Minibinder variants against ribonuclease VapC

A valine on a strand of the bacterial ribonuclease VapC offers a small hydrophobic surface, and four side chains of a 64-residue minibinder gather around it. None of these binders has been made or tested, so structures and binding outcomes alike are predictions.

Target sequence: MIVVDASAVVEVILDTPAAERIAKLFFDSGESLHAPHLLDVEVAQVLRRLAATGFVEAGRARGALADLADLQVVRYPHDVLLPRVWELRHNVSAYDAVYVALAETLDAKLLTGDRRLAAAIGHLHVETI

Starting binder: MKRKNFSKEEVRDQQLAYIVLSRIIRKFGIEHEKQIEIFKAVVKANEEYPPKEVLEALQKIERL

Backbone model:
């Protein structure tokens, strides 16, 4: 099981120069992909910012958002994770903590582009992109 | 775990199972300590059994 965050997913759905390497991390192990439902909102926010700044054409960003729905990621509700999110409040943001809590619950690797998140949670298997 | 890749239909059935499980937890007032245990058991069941069967079993429990 691999828990994925918005930074990793955005690279794949936008087919960036990093997308091939990240897709290998996603798919070559044969492991299933998992995320909290928050993933969808965070990806939409990243795409909105990229379109607003002109880094990505609005049509391409809209198409990438549609491709997110087709990406085979199992989404999870947050409610069972919130007690653990609260325990982590001194280490990481609540937005990051929900991915950490899910990865702990599933005994999964966390795949993220955030090296600071990886450093903050040394007992969890975190892979940076 | 015995199955690592899921179809789109299987992913949908799993996601519905977790929504139904959240409703069961709320309906029956399940203790925080047991909530994680039950959640892990459903995750394991979705890997060992057809996710549609897991969803249907949880829906029956919800209706009690």
């Amino acid at each position: 099981m691999i828990v994925v965050d918005a930074s990793a997913v955005v690279e794949v759905i936008l087919d960036t120069p990093a997308a091939e390497r990240i897709a290998k991390l996603f798919f070559d192990s044969g492991e299933s992909l998992h995320a909290p439902h928050l993933l969808d909102v965070e990806v939409a926010q990243v795409l909105r910012r990229l379109a607003a700044t002109g880094f990505v054409e609005a049509g391409r960003a809209r198409g990438a958002l549609a491709d997110l729905a087709d990406l085979q990621v199992v989404r999870y509700p947050h409610d069972v994770l919130l007690p653990r999110v609260w325990e982590l409040r001194h280490n990481v943001s609540a937005y990051d903590a929900v991915y950490v809590a899910l990865a702990e619950t599933l005994d999964a690797k966390l795949l993220t582009g955030d090296r600071r998140l990886a450093a903050a949670i040394g007992h969890l298997h975190v892979e940076t992109i | 775990m015995k199955r690592k890749n899921f179809s789109k239909e299987e992913v949908r059935d799993q996601q519905l199972a977790y929504i139904v499980l959240s409703r069961i937890i709320r309906k029956f007032g399940i203790e925080h300590e047991k909530q994680i245990e039950i959640f892990k058991a459903v995750v394991k069941a979705n890997e060992e059994y057809p996710p549609k069967e897991v969803l249907e079993a949880l829906q029956k429990i919800e209706r009690l």

That valine is target Val74. Binder helix 1 runs past it, from target Asp70 to Asp79, while helix 2 covers target Tyr76, Val80, Pro83, Thr105, Leu106 and Met1. The binder's N-terminal loop lies beside target Gly30 to Ser32. Each step edits the best design so far and is compared with it, and only improvements are carried forward.

Step 1 is p.Lys40Ser in helix 2, where the lysine rests against target Thr105. Following this edit, the binder is predicted to bind less tightly. No reliable bound structure emerges, though serine is plausibly too short to replace the lysine's contact.

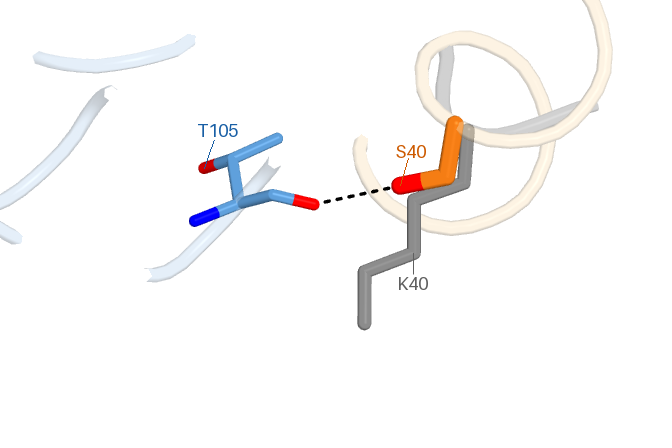
The p.Lys40Ser edit beside target Thr105, with the old side chain gray, the new one orange and the target blue. The close-ups each come from a single predicted structure, whose polar contacts are dashed; the text counts only contacts that most of the models share.

Step 2 combines p.Ile19Glu, p.His32Asp and p.Phe39Leu. Ile19 in helix 1 has no steady partner; in helix 2, His32 touches target Pro83, and Phe39 touches target Tyr76, Val80 and Thr105. With these edits, the binder is expected to grip better, and all three are kept. Asp32 and Leu39 retain those partners, Glu19 grazes target His37, and binder Ile25 now reaches target Val80. The smaller leucine may let the helices settle closer, but no edit is isolated.

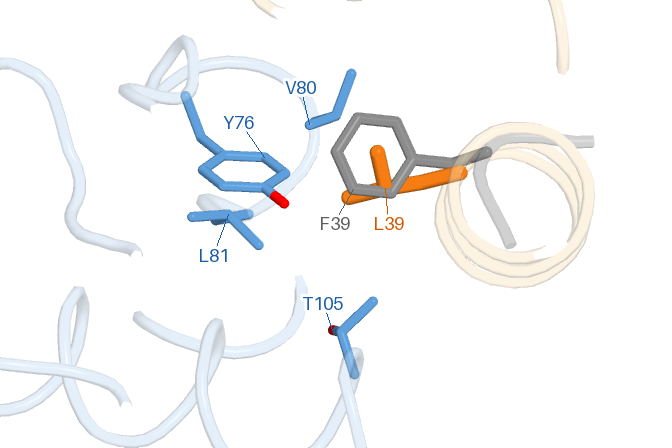
The p.Phe39Leu edit among target Tyr76, Val80, Leu81 and Thr105.

Step 3 makes p.Gln14Leu, p.Ser22His and p.Ile25Phe in helix 1. Gln14 touches target Val74, Ser22 touches target Pro77 and hydrogen-bonds to Asp79, and Ile25 meets target Val80. Predicted affinity diminishes. Leu14 stays on Val74, His22 keeps the hydrogen bond but leaves Pro77, and Phe25 only brushes Val80. Despite added contacts elsewhere, histidine may fit poorly in the serine's place, though the three effects cannot be separated.

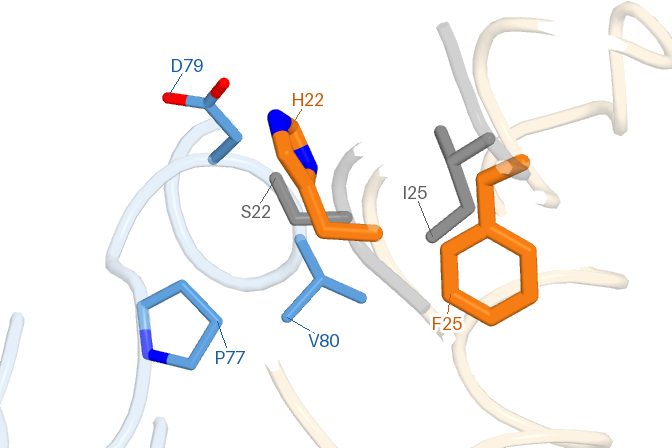
The p.Ser22His and p.Ile25Phe edits with target Pro77, Asp79 and Val80.

Step 4 brings p.Gln14Met, p.Glu19Asn and p.Arg26Ile to helix 1. Gln14 lies on target Val74, Glu19 grazes target His37, and Arg26 forms a salt bridge with target Asp79. The variant is computed to bind less strongly. Met14 keeps its partner and Asn19 skims target His37 and Pro77, while Ile26 hardly reaches Asp79. Losing the charge pair is a likely contributor.

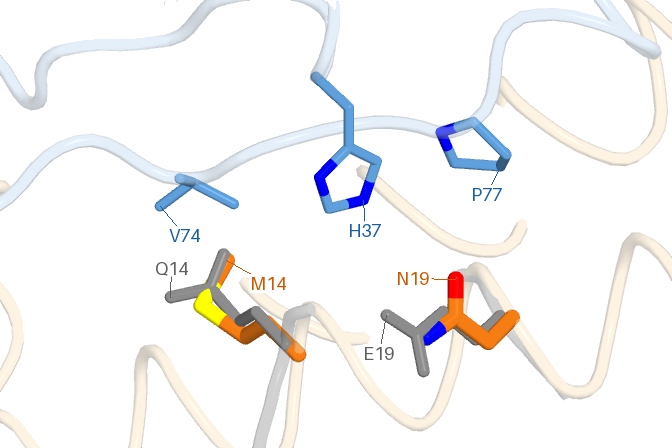
The p.Gln14Met and p.Glu19Asn edits with target His37, Val74 and Pro77.

Step 5 is p.Arg3Pro, at a loop position with no lasting target contact. Predicted affinity shows no real departure from the best design so far. Proline finds no partner either, which probably explains the indifference, although binder Lys8 picks up target Gln72.

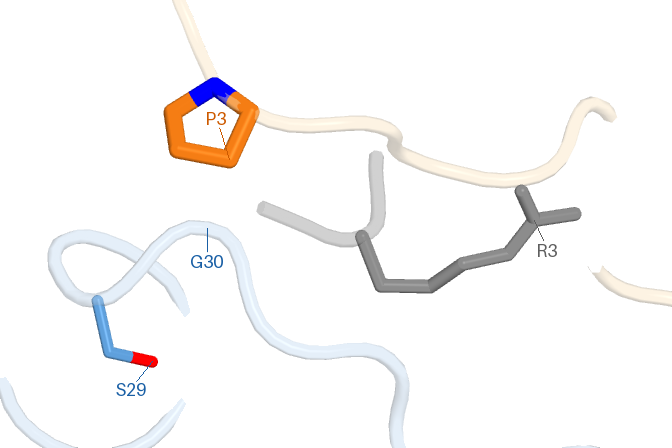
The p.Arg3Pro edit near target Ser29 and Gly30, with the old binder laid onto the new pose.

Step 6 is p.Asn5Lys, where the loop asparagine brushes target Gly30. Following this edit, the binder is expected to bind about as tightly. Lys5 sits more fully on Gly30 and binder Glu19 hydrogen-bonds to target His37, but these additions seem to be worth little.

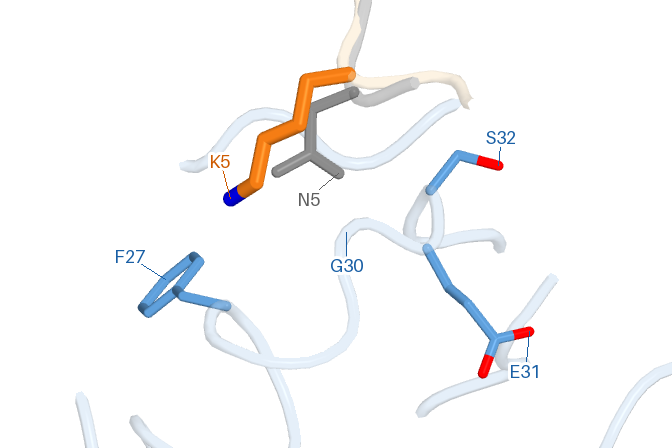
The p.Asn5Lys edit with target Phe27, Gly30, Glu31 and Ser32.

Step 7, p.Lys2Gln, replaces a loop lysine that has no steady partner. With it, the modelled grip is about the same. Glutamine also stays free of the target, so the charge here appears dispensable.

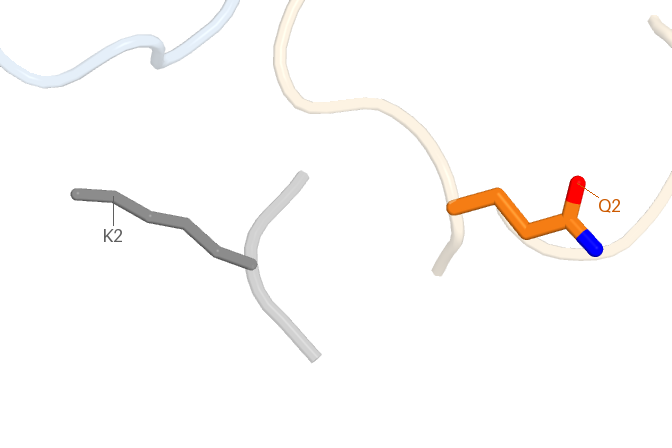
The p.Lys2Gln edit, with the old binder laid onto the new pose and no target residue close enough to draw.

Step 8 is p.Lys4Gln, where the loop lysine lightly touches target Gly30. Predicted affinity is retained. Gln4 rests on Gly30 and makes a backbone-to-backbone hydrogen bond with target Ser32. Such a bond needs no particular side chain, which may explain the tolerance.

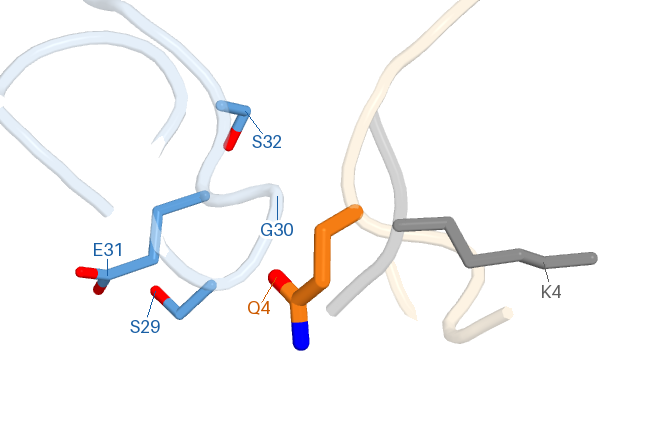
The p.Lys4Gln edit beside target Ser29, Gly30, Glu31 and Ser32.

Step 9, p.Lys40Thr, replaces the helix 2 lysine lying on target Thr105. The variant is predicted to bind less strongly. Threonine scarcely reaches Thr105, and a new contact between binder Lys8 and target Gln72 does not compensate. Serine and threonine are both shorter than lysine and less inclined to form helices, so either property could account for both results.

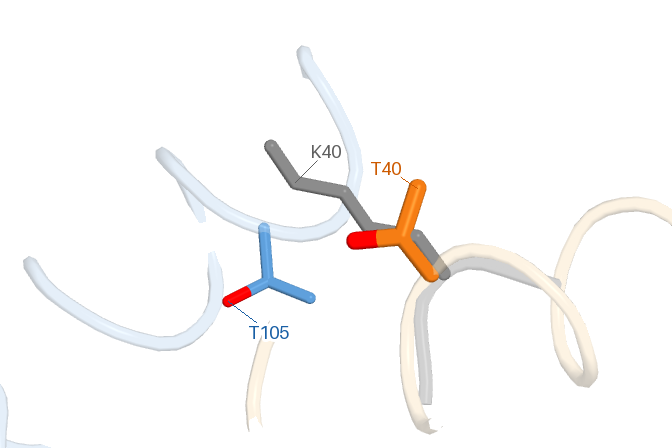
The p.Lys40Thr edit beside target Thr105.

Step 10 combines p.Tyr18Asn, p.Ser22Tyr and p.Asp32Trp. Tyr18 in helix 1 spans target Val74, Tyr76 and Pro77, Ser22 meets target Pro77 and Asp79, and Asp32 touches target Pro83. Computed affinity declines steeply. Asn18 touches Tyr76 and hydrogen-bonds to the target Arg75 backbone but gives up Val74 and Pro77. Tyr22 keeps only Asp79, and Trp32 stays on Pro83. Binder Ile25 also loses target Val80, and binder Arg26 its salt bridge. Removing one ring and adding bulk nearby may lift this end of helix 1.

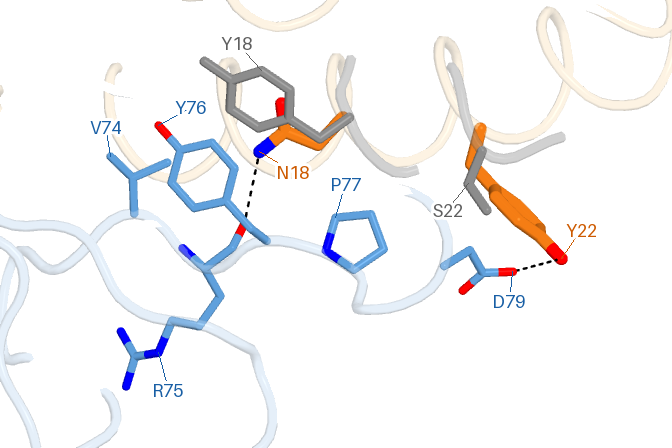
The p.Tyr18Asn and p.Ser22Tyr edits with target Val74, Arg75, Tyr76, Pro77 and Asp79.

Step 11 is p.Gln14Pro, where the glutamine lies against target Val74. Following this edit, the binder is predicted to bind far less tightly. It cannot be placed on the target with confidence. Proline lacks the backbone NH that a helix needs, and probably distorts helix 1 where it crosses the target strand.

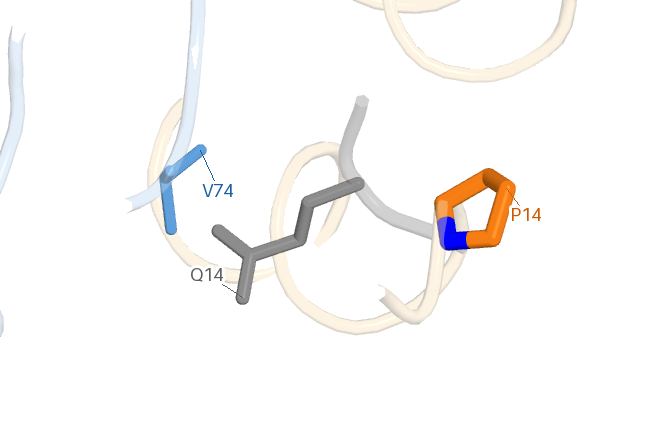
The p.Gln14Pro edit beside target Val74.

Step 12 is p.Gln35Arg in helix 2, where the glutamine skims target Asp79, Val80 and Pro83. With it, the binder is expected to grip about as well. Arg35 hydrogen-bonds to the Asp79 backbone and leans on Val80, and binder Glu19 bonds to target His37, but binder Gln14 leaves target Val74. The gains and the loss may cancel.

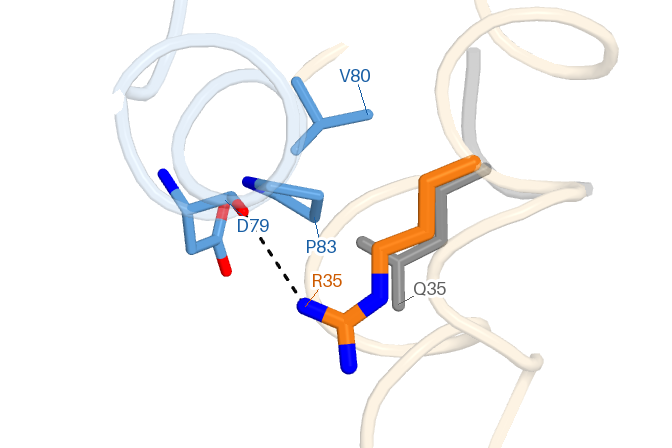
The p.Gln35Arg edit with target Asp79, Val80 and Pro83.

Step 13 is p.Gln15Thr in helix 1. The glutamine touches target Val74 and Arg75 and hydrogen-bonds to the Arg75 backbone. Predicted affinity improves, and the edit is carried forward. Thr15 keeps both the bond and the packing at Arg75, while binder Val11 extends to target Gln72 and Val73. Making the bond with a shorter side chain likely draws the helix toward the strand.

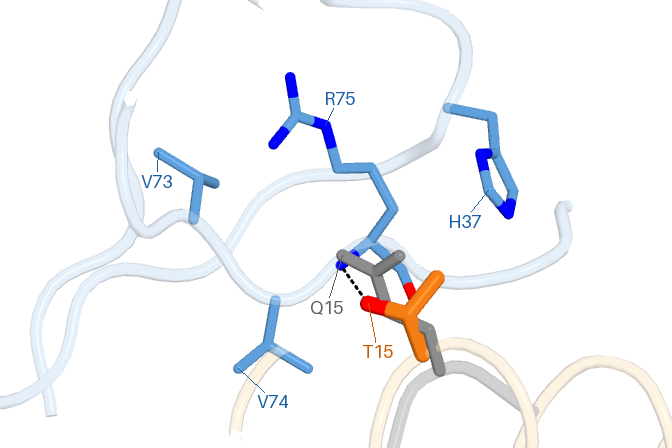
The p.Gln15Thr edit with target His37, Val73, Val74 and Arg75.

Step 14 makes p.Val11Ser, p.Gln14Phe and p.Tyr18Phe. All three old residues touch target Val74, with Val11 also on target Gln72 and Val73, and Tyr18 on target Tyr76 and Pro77. The variant is computed to bind far less strongly. There is no dependable structure to explain why. Lost hydrophobic packing at 11, crowding at 14 and the missing hydroxyl at 18 are all candidates.

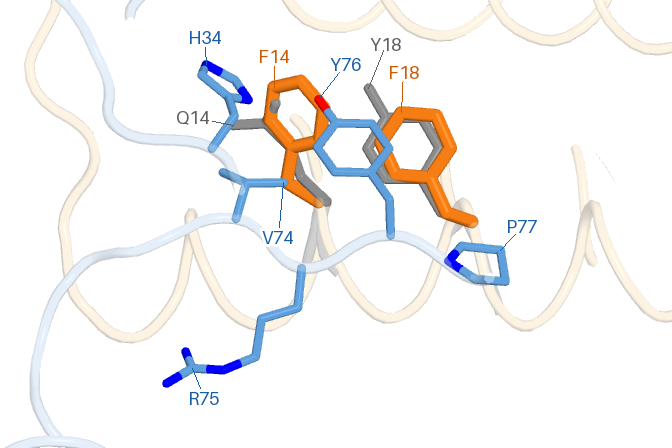
The p.Tyr18Phe and p.Gln14Phe edits with target His34, Val74, Arg75, Tyr76 and Pro77.

Step 15 is p.Lys8Tyr, early in helix 1, where the lysine forms a salt bridge with target Asp70. Modelled affinity declines. Tyr8 lies against target Gln72 with a backbone hydrogen bond, but the salt bridge is gone and binder Val11 leaves target Val73. A neutral ring seems a poor exchange for a positive charge beside this aspartate.

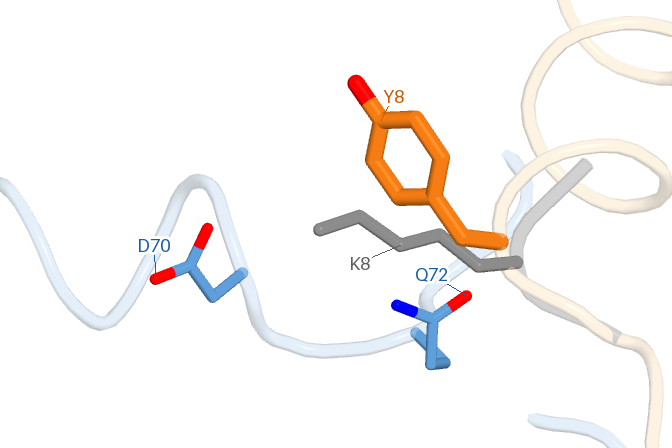
The p.Lys8Tyr edit with target Asp70 and Gln72.

Step 16 is p.Ile25Phe alone, where the isoleucine touches target Val80. Following this edit, the binder is predicted to bind more tightly, and Phe25 is kept. The ring rests on Val80 and binder Ile36 gains target Thr105, suggesting a better-filled hydrophobic patch. The decline in step 3 therefore more likely involves the accompanying edits, although that variant also lacks Thr15.

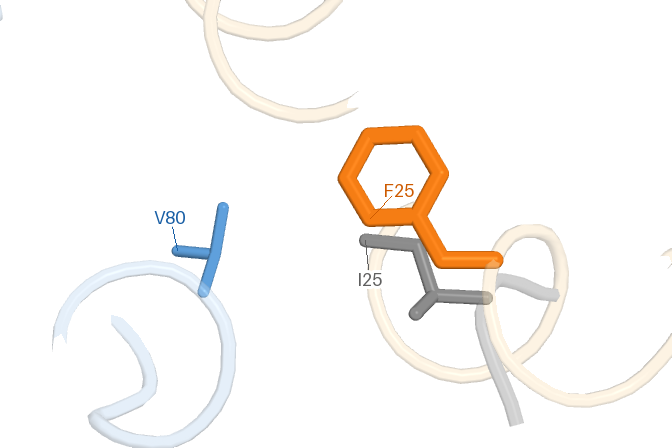
The p.Ile25Phe edit beside target Val80.

Step 17 is p.Phe6Tyr, where the loop phenylalanine lies on target Ser32. With it, the modelled grip is about the same. Tyrosine makes the same contact, and its hydroxyl apparently adds little.

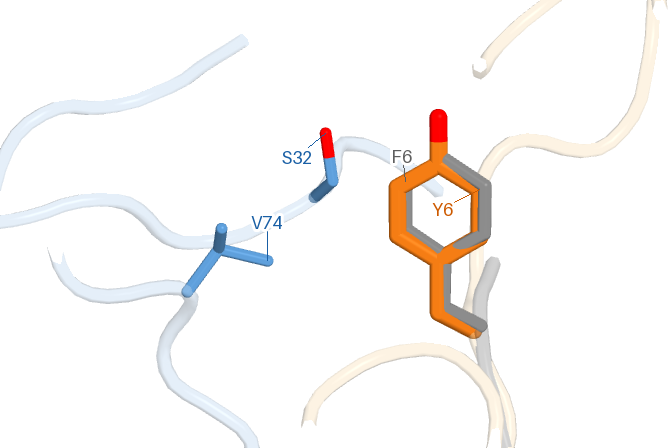
The p.Phe6Tyr edit with target Ser32 and Val74.

Step 18 combines p.Val11Tyr, p.Thr15Gln and p.Phe25Ile. Val11 covers target Gln72 to Val74, Thr15 bonds to the target Arg75 backbone, and Phe25 touches target Val80. Predicted affinity is greatly diminished. The new residues keep those partners, but binder Phe6 loses target Ser32, so the contacts explain little of the drop. Two edits undo earlier gains, and the bulky Tyr11 may also displace the loop.

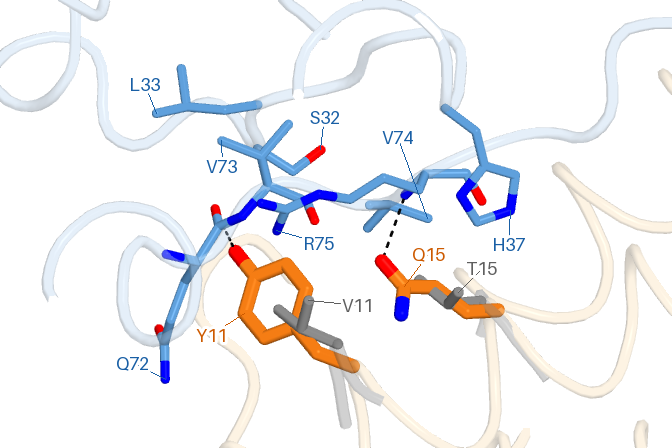
The p.Val11Tyr and p.Thr15Gln edits with target Ser32, His37 and Gln72 to Arg75.

The best design overall comes from step 16 and is predicted to bind far better than the start, with a confidently modelled interface. It carries p.Gln15Thr, p.Ile19Glu, p.Ile25Phe, p.His32Asp and p.Phe39Leu.

Final binder: MKRKNFSKEEVRDQTLAYEVLSRIFRKFGIEDEKQIEILKAVVKANEEYPPKEVLEALQKIERL

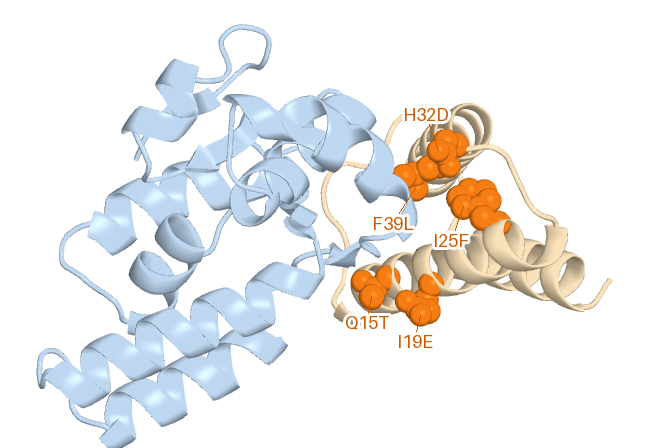
The whole final complex, with the target pale blue, the binder pale orange and side chains that differ from the start as orange spheres.

The predictions favor an unbroken helix lying close along target Gln72 to Pro77, with a compact hydrophobic residue at binder position 11, glutamine at 14, a short hydrogen-bonding threonine at 15 and tyrosine at 18. Positive side chains at 8 and 26 pair with target Asp70 and Asp79, and a small serine at 22 also bonds to Asp79. The preferences at 11, 18, 22 and 26 rest only on combined edits.

Around target Val80 and Thr105, they favor phenylalanine at binder position 25 and a long side chain such as lysine at 40, with binder Leu39, Asp32 and Glu19 supported as a set. The N-terminal loop tolerates every edit tried. The predictions argue against proline at 14, short polar residues at 40 and giving up either salt bridge, and more tentatively against large rings at 11 or 22.